The target is 4a-hydroxytetrahydrobiopterin dehydratase from a Gammaproteobacteria bacterium: MNDLKRSGEAIRLLAGGDCVPRDGNYRLLSPVEGKAMLQHLPAVWRIEDQGTGKCLQRVYSCSEYTQAAAFTQQVATLAEQVNHHPRLVLEWRQLTVEINTHAVGGLAIGDFVFAARTELLGEQLGLTNEPG

The starting binder is a 71-residue miniprotein: RISLEEYLSEVKDMPPDPFTRRLTAHSVLERAREEGTSRAKELAEEFLRRYIEEYGAEELRPYLEKVEALD

This is the structural model for those sequences.
């Protein structure tokens, strides 16, 4: 079965949420909640434990350094638009996107919303058709 | 990819809020479709009926209807 089509529907639903809660009240997700939310993202996304809490991480591989740099800039622009800012690491042809919610010391729903919106950006640039 | 039964076990601990309810219902439907068994259909129907009833989540009824229409 072609999972790209079905992942696109889940990603679009998730991307429709708020990266920053309207009432300003962030909620820390439990490990089980984070695992369940991860099921709505492409399998390349992982939950990693950083020293200050869990984060959501993906590596995007590009064909050229300049393509990776341009994508980095677009993710940074998204971050400003939604007022939610990941750690972005550009190394050679790869961009690592690392997201969490500092206010709760870990993962909140908005981190998964941001990841989904990043996936839609990558799709527009042809990056999300990468074989698994 | 985890099975429908495993997925249902994971989401039972999530707080019911309007946004995640819809995501959960979507995932339940898609997994029941993928598995394509009578058992998967029954599990999905049971879960969605309880979810709608317990939380008054009538906005999820289209997902239940789609599960009921499987094979």
């Amino acid at each position: 079965m072609n999972d790209l089509k079905r992942s696109g529907e889940a990603i679009r639903l998730l991307a429709g949420g708020d990266c920053v809660p309207r009432d300003g009240n962030y909620r820390l997700l439990s490990p089980v909640e984070g695992k369940a939310m991860l099921q709505h993202l492409p399998a390349v996304w992982r939950i990693e434990d950083q020293g200050t809490g869990k984060c959501l991480q993906r590596v995007y591989s590009c064909s050229e350094y300049t393509q990776a740099a341009a994508f980095t800039q677009q993710v940074a622009t998204l971050a400003e638009q939604v007022n939610h800012h990941p750690r972005l690491v550009l190394e050679w042809r790869q961009l690592t996107v690392e997201i969490n919610t500092h206010a709760v010391g870990g993962l909140a729903i908005g981190d998964f919303v941001f990841a989904a919106r990043t996936e839609l950006l990558g799709e527009q640039l042809g990056l999300t058709n990468e074989p698994g | 990819r985890i099975s429908l039964e495993e997925y249902l076990s994971e989401v039972k601990d999530m707080p019911p809020d309007p946004f995640t309810r819809r995501l959960t219902a979507h995932s339940v439907l898609e997994r029941a479709r993928e598995e394509g068994t009578s058992r998967a259909k029954e599990l999905a129907e049971e879960f969605l009926r309880r979810y709608i009833e317990e939380y008054g989540a009538e906005e999820l009824r289209p997902y239940l209807e789609k599960v009921e229409a499987l094979d």

The site is mostly helical. The binder's second helix lays Phe19 and Leu23 on a largely nonpolar patch that includes the target's Leu13, Leu14, Ile109 and Val113, then continues toward the target's charged Arg6 and Glu9. The binder's first helix and neighboring loops meet a more polar stretch around the target's Glu33, Lys35 and Gln39.

All structures and outcomes here are computer predictions, with binding judged by a model's rating of the interface rather than by experiment. Each step alters the parent sequence, meaning the best design up to that point.

## Step 1: Glu10 to Asp

Replacing the binder's Glu10 with Asp is predicted to stabilize the complex. The shorter acid keeps the salt bridge to the target's Lys35 and also rests against Val32. Nearby, the binder's Glu6 forms a second salt bridge to Lys35, Ile2 reaches the same lysine, and Tyr7 meets the target's Ala36. Removing one methylene may let the first helix sit more snugly without giving up its charge. Asp10 enters the parent sequence.

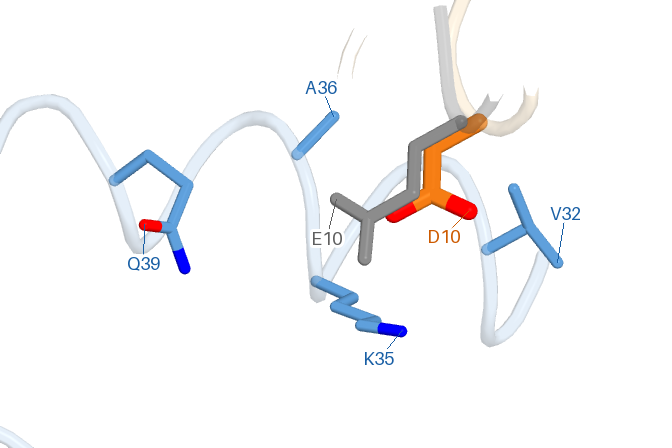
Glu10 to Asp beside the target's Val32, Lys35, Ala36 and Gln39, with the old side chain gray, the new one orange and target residues blue. Only one of the repeated predictions is pictured each time, with dashes for its possible hydrogen bonds; the text counts only contacts that most of the models share.

## Step 2: Ile2 to Leu, Glu6 to Met

Changing Ile2 to Leu and Glu6 to Met gives a design that is inferior by the score. Leu2, in the opening loop, keeps its contacts with the target's Lys35 and Gln39 and adds a backbone hydrogen bond to Gln39. Uncharged Met6 loses the salt bridge to Lys35 and finds no lasting partner. The missing ion pair is a plausible cause, though either replacement could contribute. The parent sequence stands.

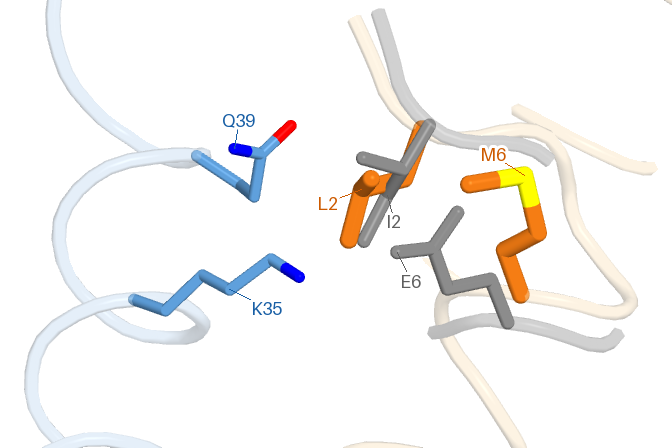
Ile2 to Leu and Glu6 to Met, with the target's Lys35 and Gln39.

## Step 3: Glu6 to Arg, Tyr7 to Lys

With Glu6 changed to Arg and Tyr7 to Lys, the model finds the design much less likely to bind. The new arginine makes no stable contact, and Lys7 trades the ring's contacts with the target's Ala36 and Gln39 for a hydrogen bond to Gln39. The binder's Asp10 also loses its salt bridge. Two added positive charges near the target's Lys35 probably repel it, while the lost ring leaves less surface to bury. Neither replacement is kept.

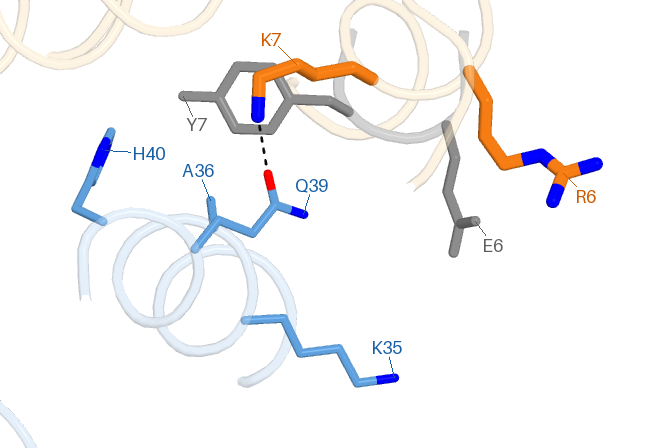
Glu6 to Arg and Tyr7 to Lys near the target's Lys35, Ala36, Gln39 and His40.

## Step 4: Asp10 to Glu, Leu23 to Val

Returning Asp10 to Glu while changing Leu23 to Val brings a predicted loss. Val23 still reaches the target's Leu13, Leu14 and His40, but Glu10 only grazes the surface, and both salt bridges to Lys35 disappear. New hydrogen bonds, from the binder's Tyr7 to His40 and from its Glu30 to the backbone of the target's Glu9, apparently do not compensate. The pair is set aside.

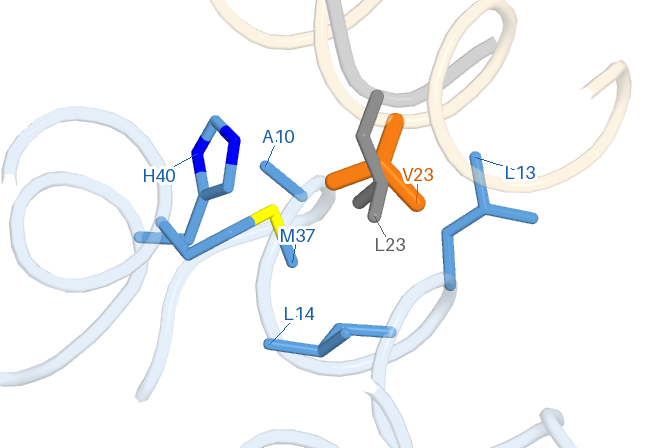
Leu23 to Val among the target's Ala10, Leu13, Leu14, Met37 and His40.

## Step 5: His26 to Lys

Changing His26 to Lys, in the second helix, is predicted to destabilize the complex greatly. Histidine lies across the target's Glu9, Ala10 and Leu13. Lysine forms a salt bridge with Glu9 but leaves the two nonpolar residues, and the binder's Thr20 loses the target's Ile109. An exposed ion pair seems a poor exchange for covering this surface. His26 stays.

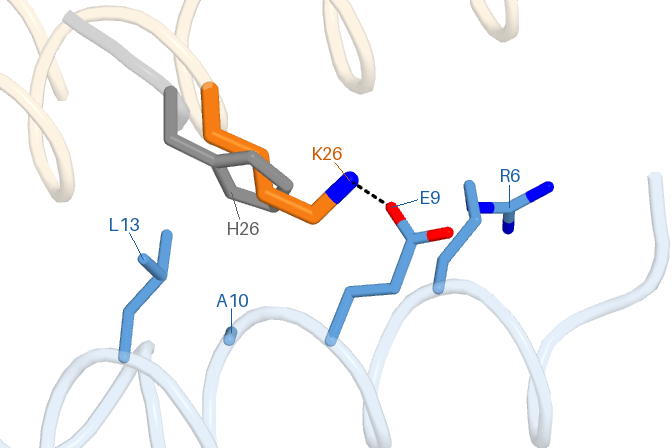
His26 to Lys, with the target's Arg6, Glu9, Ala10 and Leu13.

## Step 6: Asp10 to Glu, Arg31 to Tyr

The combination of Asp10 to Glu and Arg31 to Tyr is far inferior by the score. Glu10 retains only the target's Val32, and neither it nor Glu6 pairs with Lys35. Tyr31 lacks arginine's hydrogen bond to the target's Gln39, a residue that Ile2 and Tyr7 also release. Both polar anchors are therefore weakened in the model, and the cost cannot be assigned to one replacement. The parent sequence is unchanged.

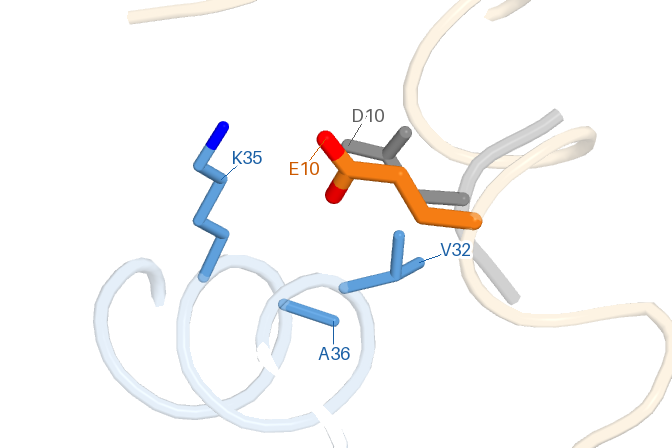
Asp10 to Glu beside the target's Val32, Lys35 and Ala36.

## Step 7: His26 to Asp

Replacing His26 with Asp produces a large predicted loss. Aspartate touches only the target's Leu13, while the binder's Leu23 parts from His40 and Thr20 from Ile109. A carboxylate is costly to strip of water and may be repelled by the target's Glu9. Since lysine also fares badly, this position seems to dislike a charge of either sign. Histidine is retained.

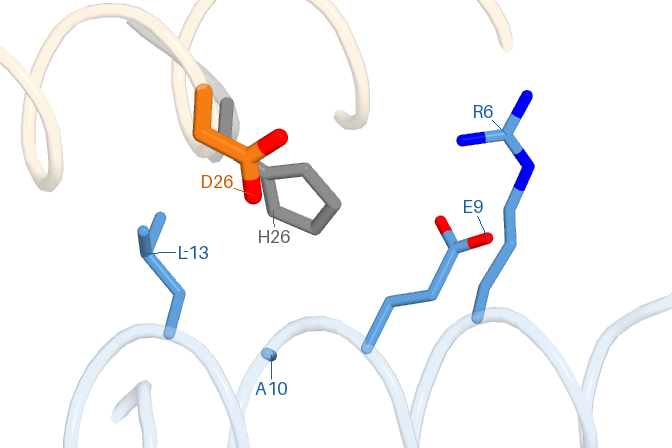
His26 to Asp, with the target's Arg6, Glu9, Ala10 and Leu13.

## Step 8: Arg1 to Leu, Arg31 to Gln

Changing Arg1 to Leu and Arg31 to Gln makes binding far less likely, by the model. Position 1 only brushes the target's Gln39 before and after. Gln31, perhaps too short, loses the hydrogen bond to Gln39, and the binder's Met14 slips off the target's Glu33. Both large losses involving Arg31 suggest that it matters, although it is not replaced alone in either. Both arginines remain.

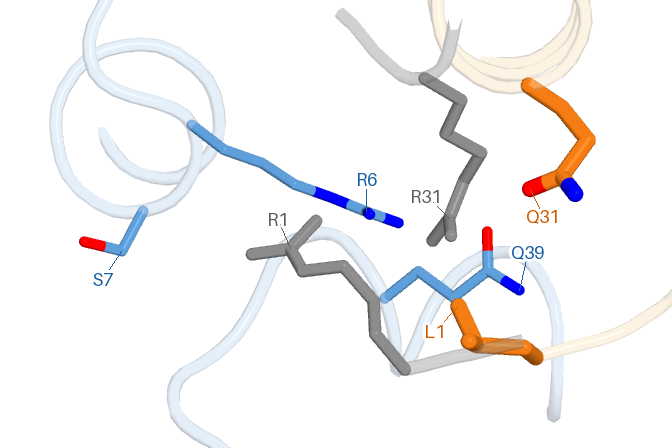
Arg31 to Gln and Arg1 to Leu, with the target's Arg6, Ser7 and Gln39.

## Step 9: Ile2 to Val, Ser27 to Ala

Ile2 to Val together with Ser27 to Ala yields a predicted gain. The contacts do not explain it: Val2 touches the target's Lys35 and Gln39 more lightly, and position 27 still only skims His40. The binder's Glu30 loses its salt bridge to the target's Arg6 but also moves away from the like charge of Glu9. Alanine favors helices more than serine does and may steady the second helix. Both replacements join the parent sequence.

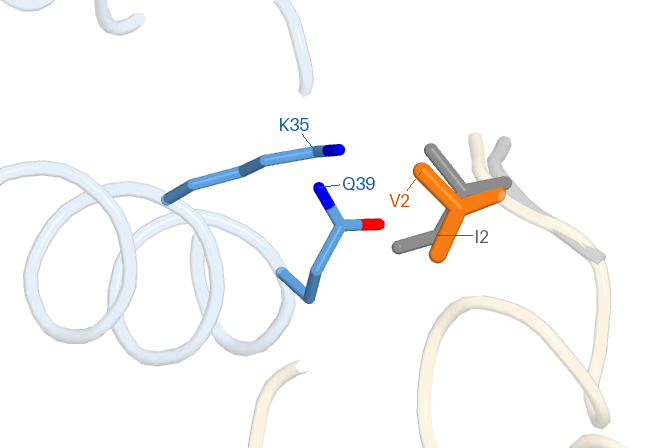
Ile2 to Val beside the target's Lys35 and Gln39.

## Step 10: Glu6 to Gln

Replacing Glu6 with Gln is predicted to destabilize the complex. The amide is nearly the same size as the acid, but it forms no salt bridge and hardly meets the target's Lys35. This points to the negative charge as the useful feature, in line with the methionine and arginine variants. Glu6 is kept.

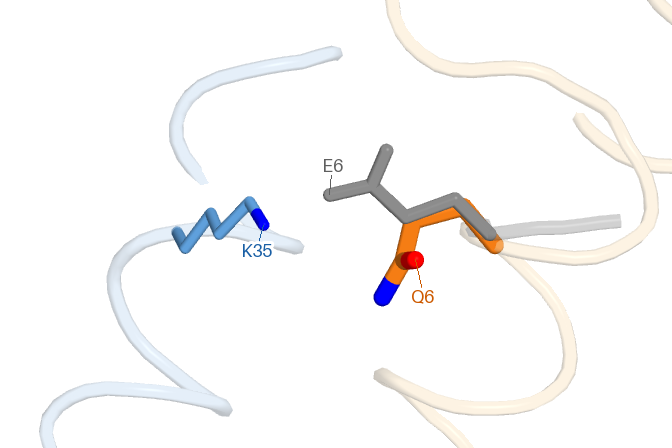
Glu6 to Gln next to the target's Lys35.

## Step 11: Phe19 to Leu, His26 to Lys

With Phe19 changed to Leu and His26 to Lys, the design is markedly inferior by the score. The phenyl ring spans the target's Leu14, Gly17, Ile109 and Val113, whereas leucine reaches only Leu13 and Leu14. Lys26 again pairs with Glu9 and leaves Leu13. The smaller side chain probably underfills the patch, but Lys26 alone already causes a large predicted loss, so the share due to Leu19 is unknown. Neither is adopted.

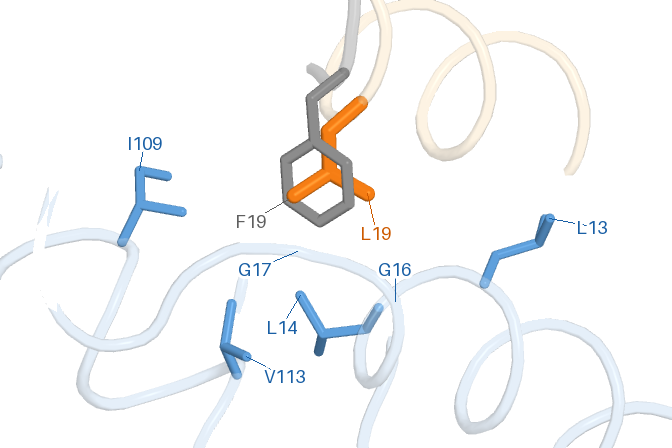
Phe19 to Leu among the target's Leu13, Leu14, Gly16, Gly17, Ile109 and Val113.

## Step 12: Leu23 to Val

On its own, Leu23 to Val leaves the design less likely to bind, by the model. Valine keeps the target's His40 but falls short of Leu13 and Leu14, and a new hydrogen bond from the binder's Tyr7 to His40 does not make up the difference. Valine's shorter reach and weaker helix preference could explain both losses in which it appears. Leu23 stays.

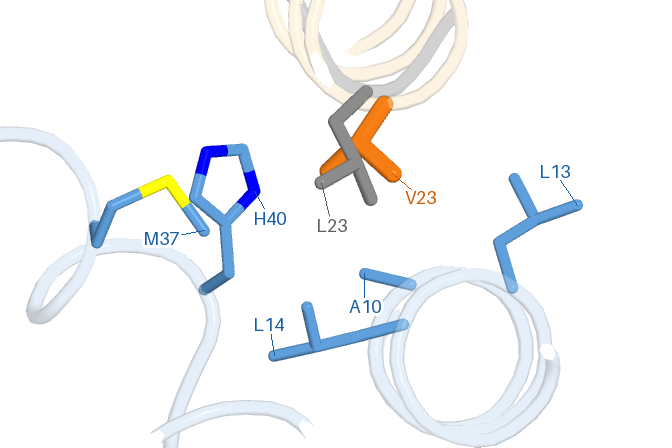
Leu23 to Val facing the target's Ala10, Leu13, Leu14, Met37 and His40.

## Step 13: Asp10 to Glu, Ala27 to Ser

Reverting both Asp10 to Glu and Ala27 to Ser causes a large predicted loss. Glu10 holds its salt bridge to the target's Lys35 but gives up Val32, and Ser27 remains at the fringe of His40. Such modest contact changes do not account for the size of the drop. The parent sequence keeps Asp10 and Ala27.

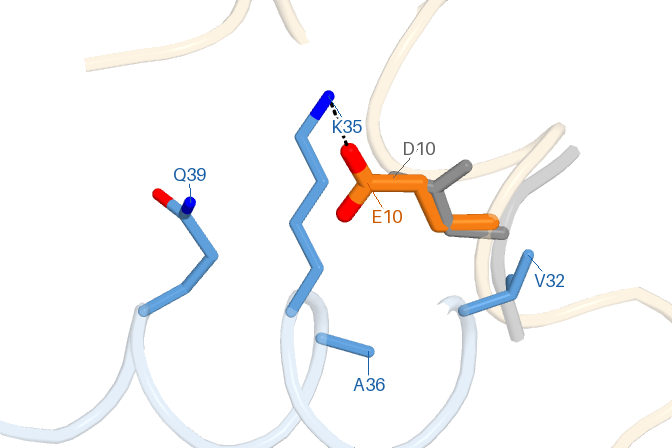
Asp10 to Glu near the target's Val32, Lys35, Ala36 and Gln39.

## Step 14: Asp10 to Glu

Asp10 to Glu alone is inferior by the score. Both acids touch the target's Val32 and pair with Lys35, so the contacts offer no explanation, although the longer side chain may cost more to immobilize. The drop is smaller than when Ser27 accompanies it, which suggests that Ala27 has value of its own. Asp10 is retained.

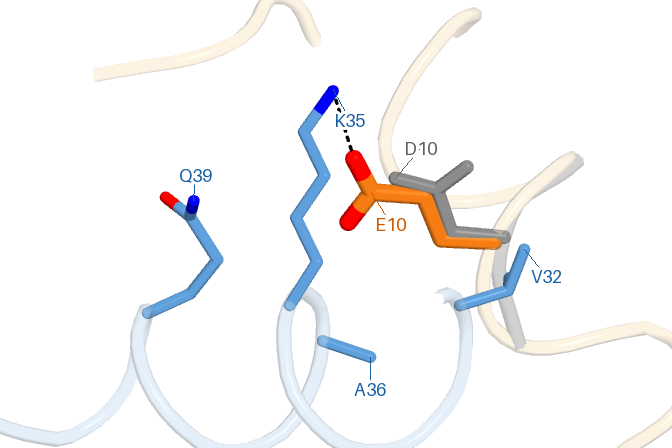
Asp10 to Glu, with the target's Val32, Lys35, Ala36 and Gln39.

## Step 15: His26 to Leu, Ala40 to Ser

Changing His26 to Leu and the binder's Ala40 to Ser is predicted to stabilize the complex. Leu26 lies against the target's Glu9 and Ala10, though no longer Leu13, while position 40, in the third helix, has no lasting target contact in either form. An uncharged, helix-favoring side chain may suit this spot where lysine and aspartate do not, but its effect cannot be separated from that of Ser40. Both pass into the parent sequence.

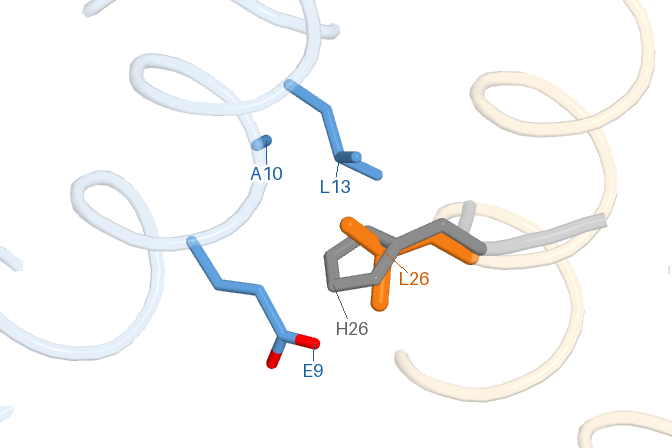
His26 to Leu against the target's Glu9, Ala10 and Leu13.

## Step 16: Met14 to Lys

Replacing Met14 with Lys, in the loop between the first two helices, brings a large predicted loss. Methionine rests against the target's Glu33. Lysine forms no salt bridge there and only grazes Arg27, Ser30 and Glu33. The binder shifts on the target, gaining a few contacts but losing Val2's hold on Gln39 and the salt bridge from Glu6 to Lys35. The charge may be unwelcome near Arg27, or methionine may help seat the loop. Met14 stays.

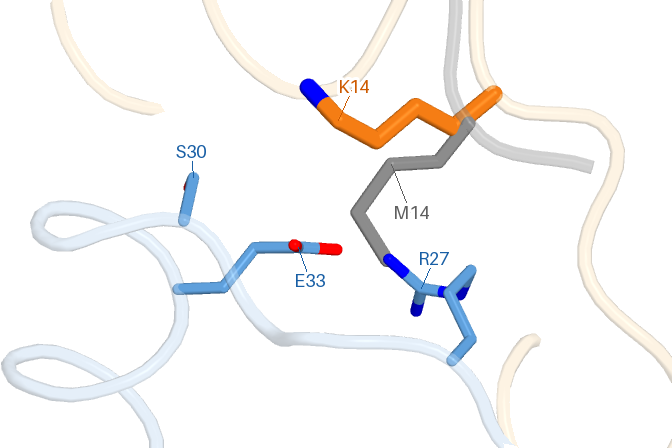
Met14 to Lys near the target's Arg27, Ser30 and Glu33, with the old binder superimposed on the new arrangement.

## The resulting design

The best design comes from step 15 and carries Val2, Asp10, Leu26, Ala27 and Ser40. It is far superior to the start by the score, and the model is confident of its interface.

Its sequence is: RVSLEEYLSDVKDMPPDPFTRRLTALAVLERAREEGTSRSKELAEEFLRRYIEEYGAEELRPYLEKVEALD

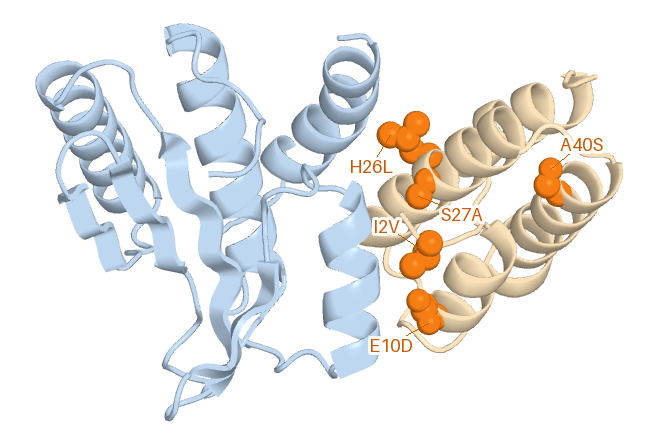
The whole final complex, with the target pale blue, the binder pale orange and side chains that differ from the start as orange spheres.

## What the target wants from a binder

The predictions favor nonpolar side chains along the binder's second helix: leucine at 23 to reach the target's Leu13 and Leu14, probably phenylalanine at 19 to extend to Ile109 and Val113, an uncharged residue such as leucine at 26, and alanine at 27. On the polar side, they favor two acids around the target's Lys35, with glutamate at binder position 6 and the shorter aspartate at 10. The binder's Met14 is worth keeping against Glu33. So, on less direct evidence, are Tyr7 and Arg31, which join Val2 around the target's Gln39.

The predictions disfavor either charge at binder position 26, lysine at 14, valine at 23, glutamate at 10 and loss of the acid at 6. In these models, a new salt bridge or hydrogen bond does not repay the disruption of a well-fitted surface.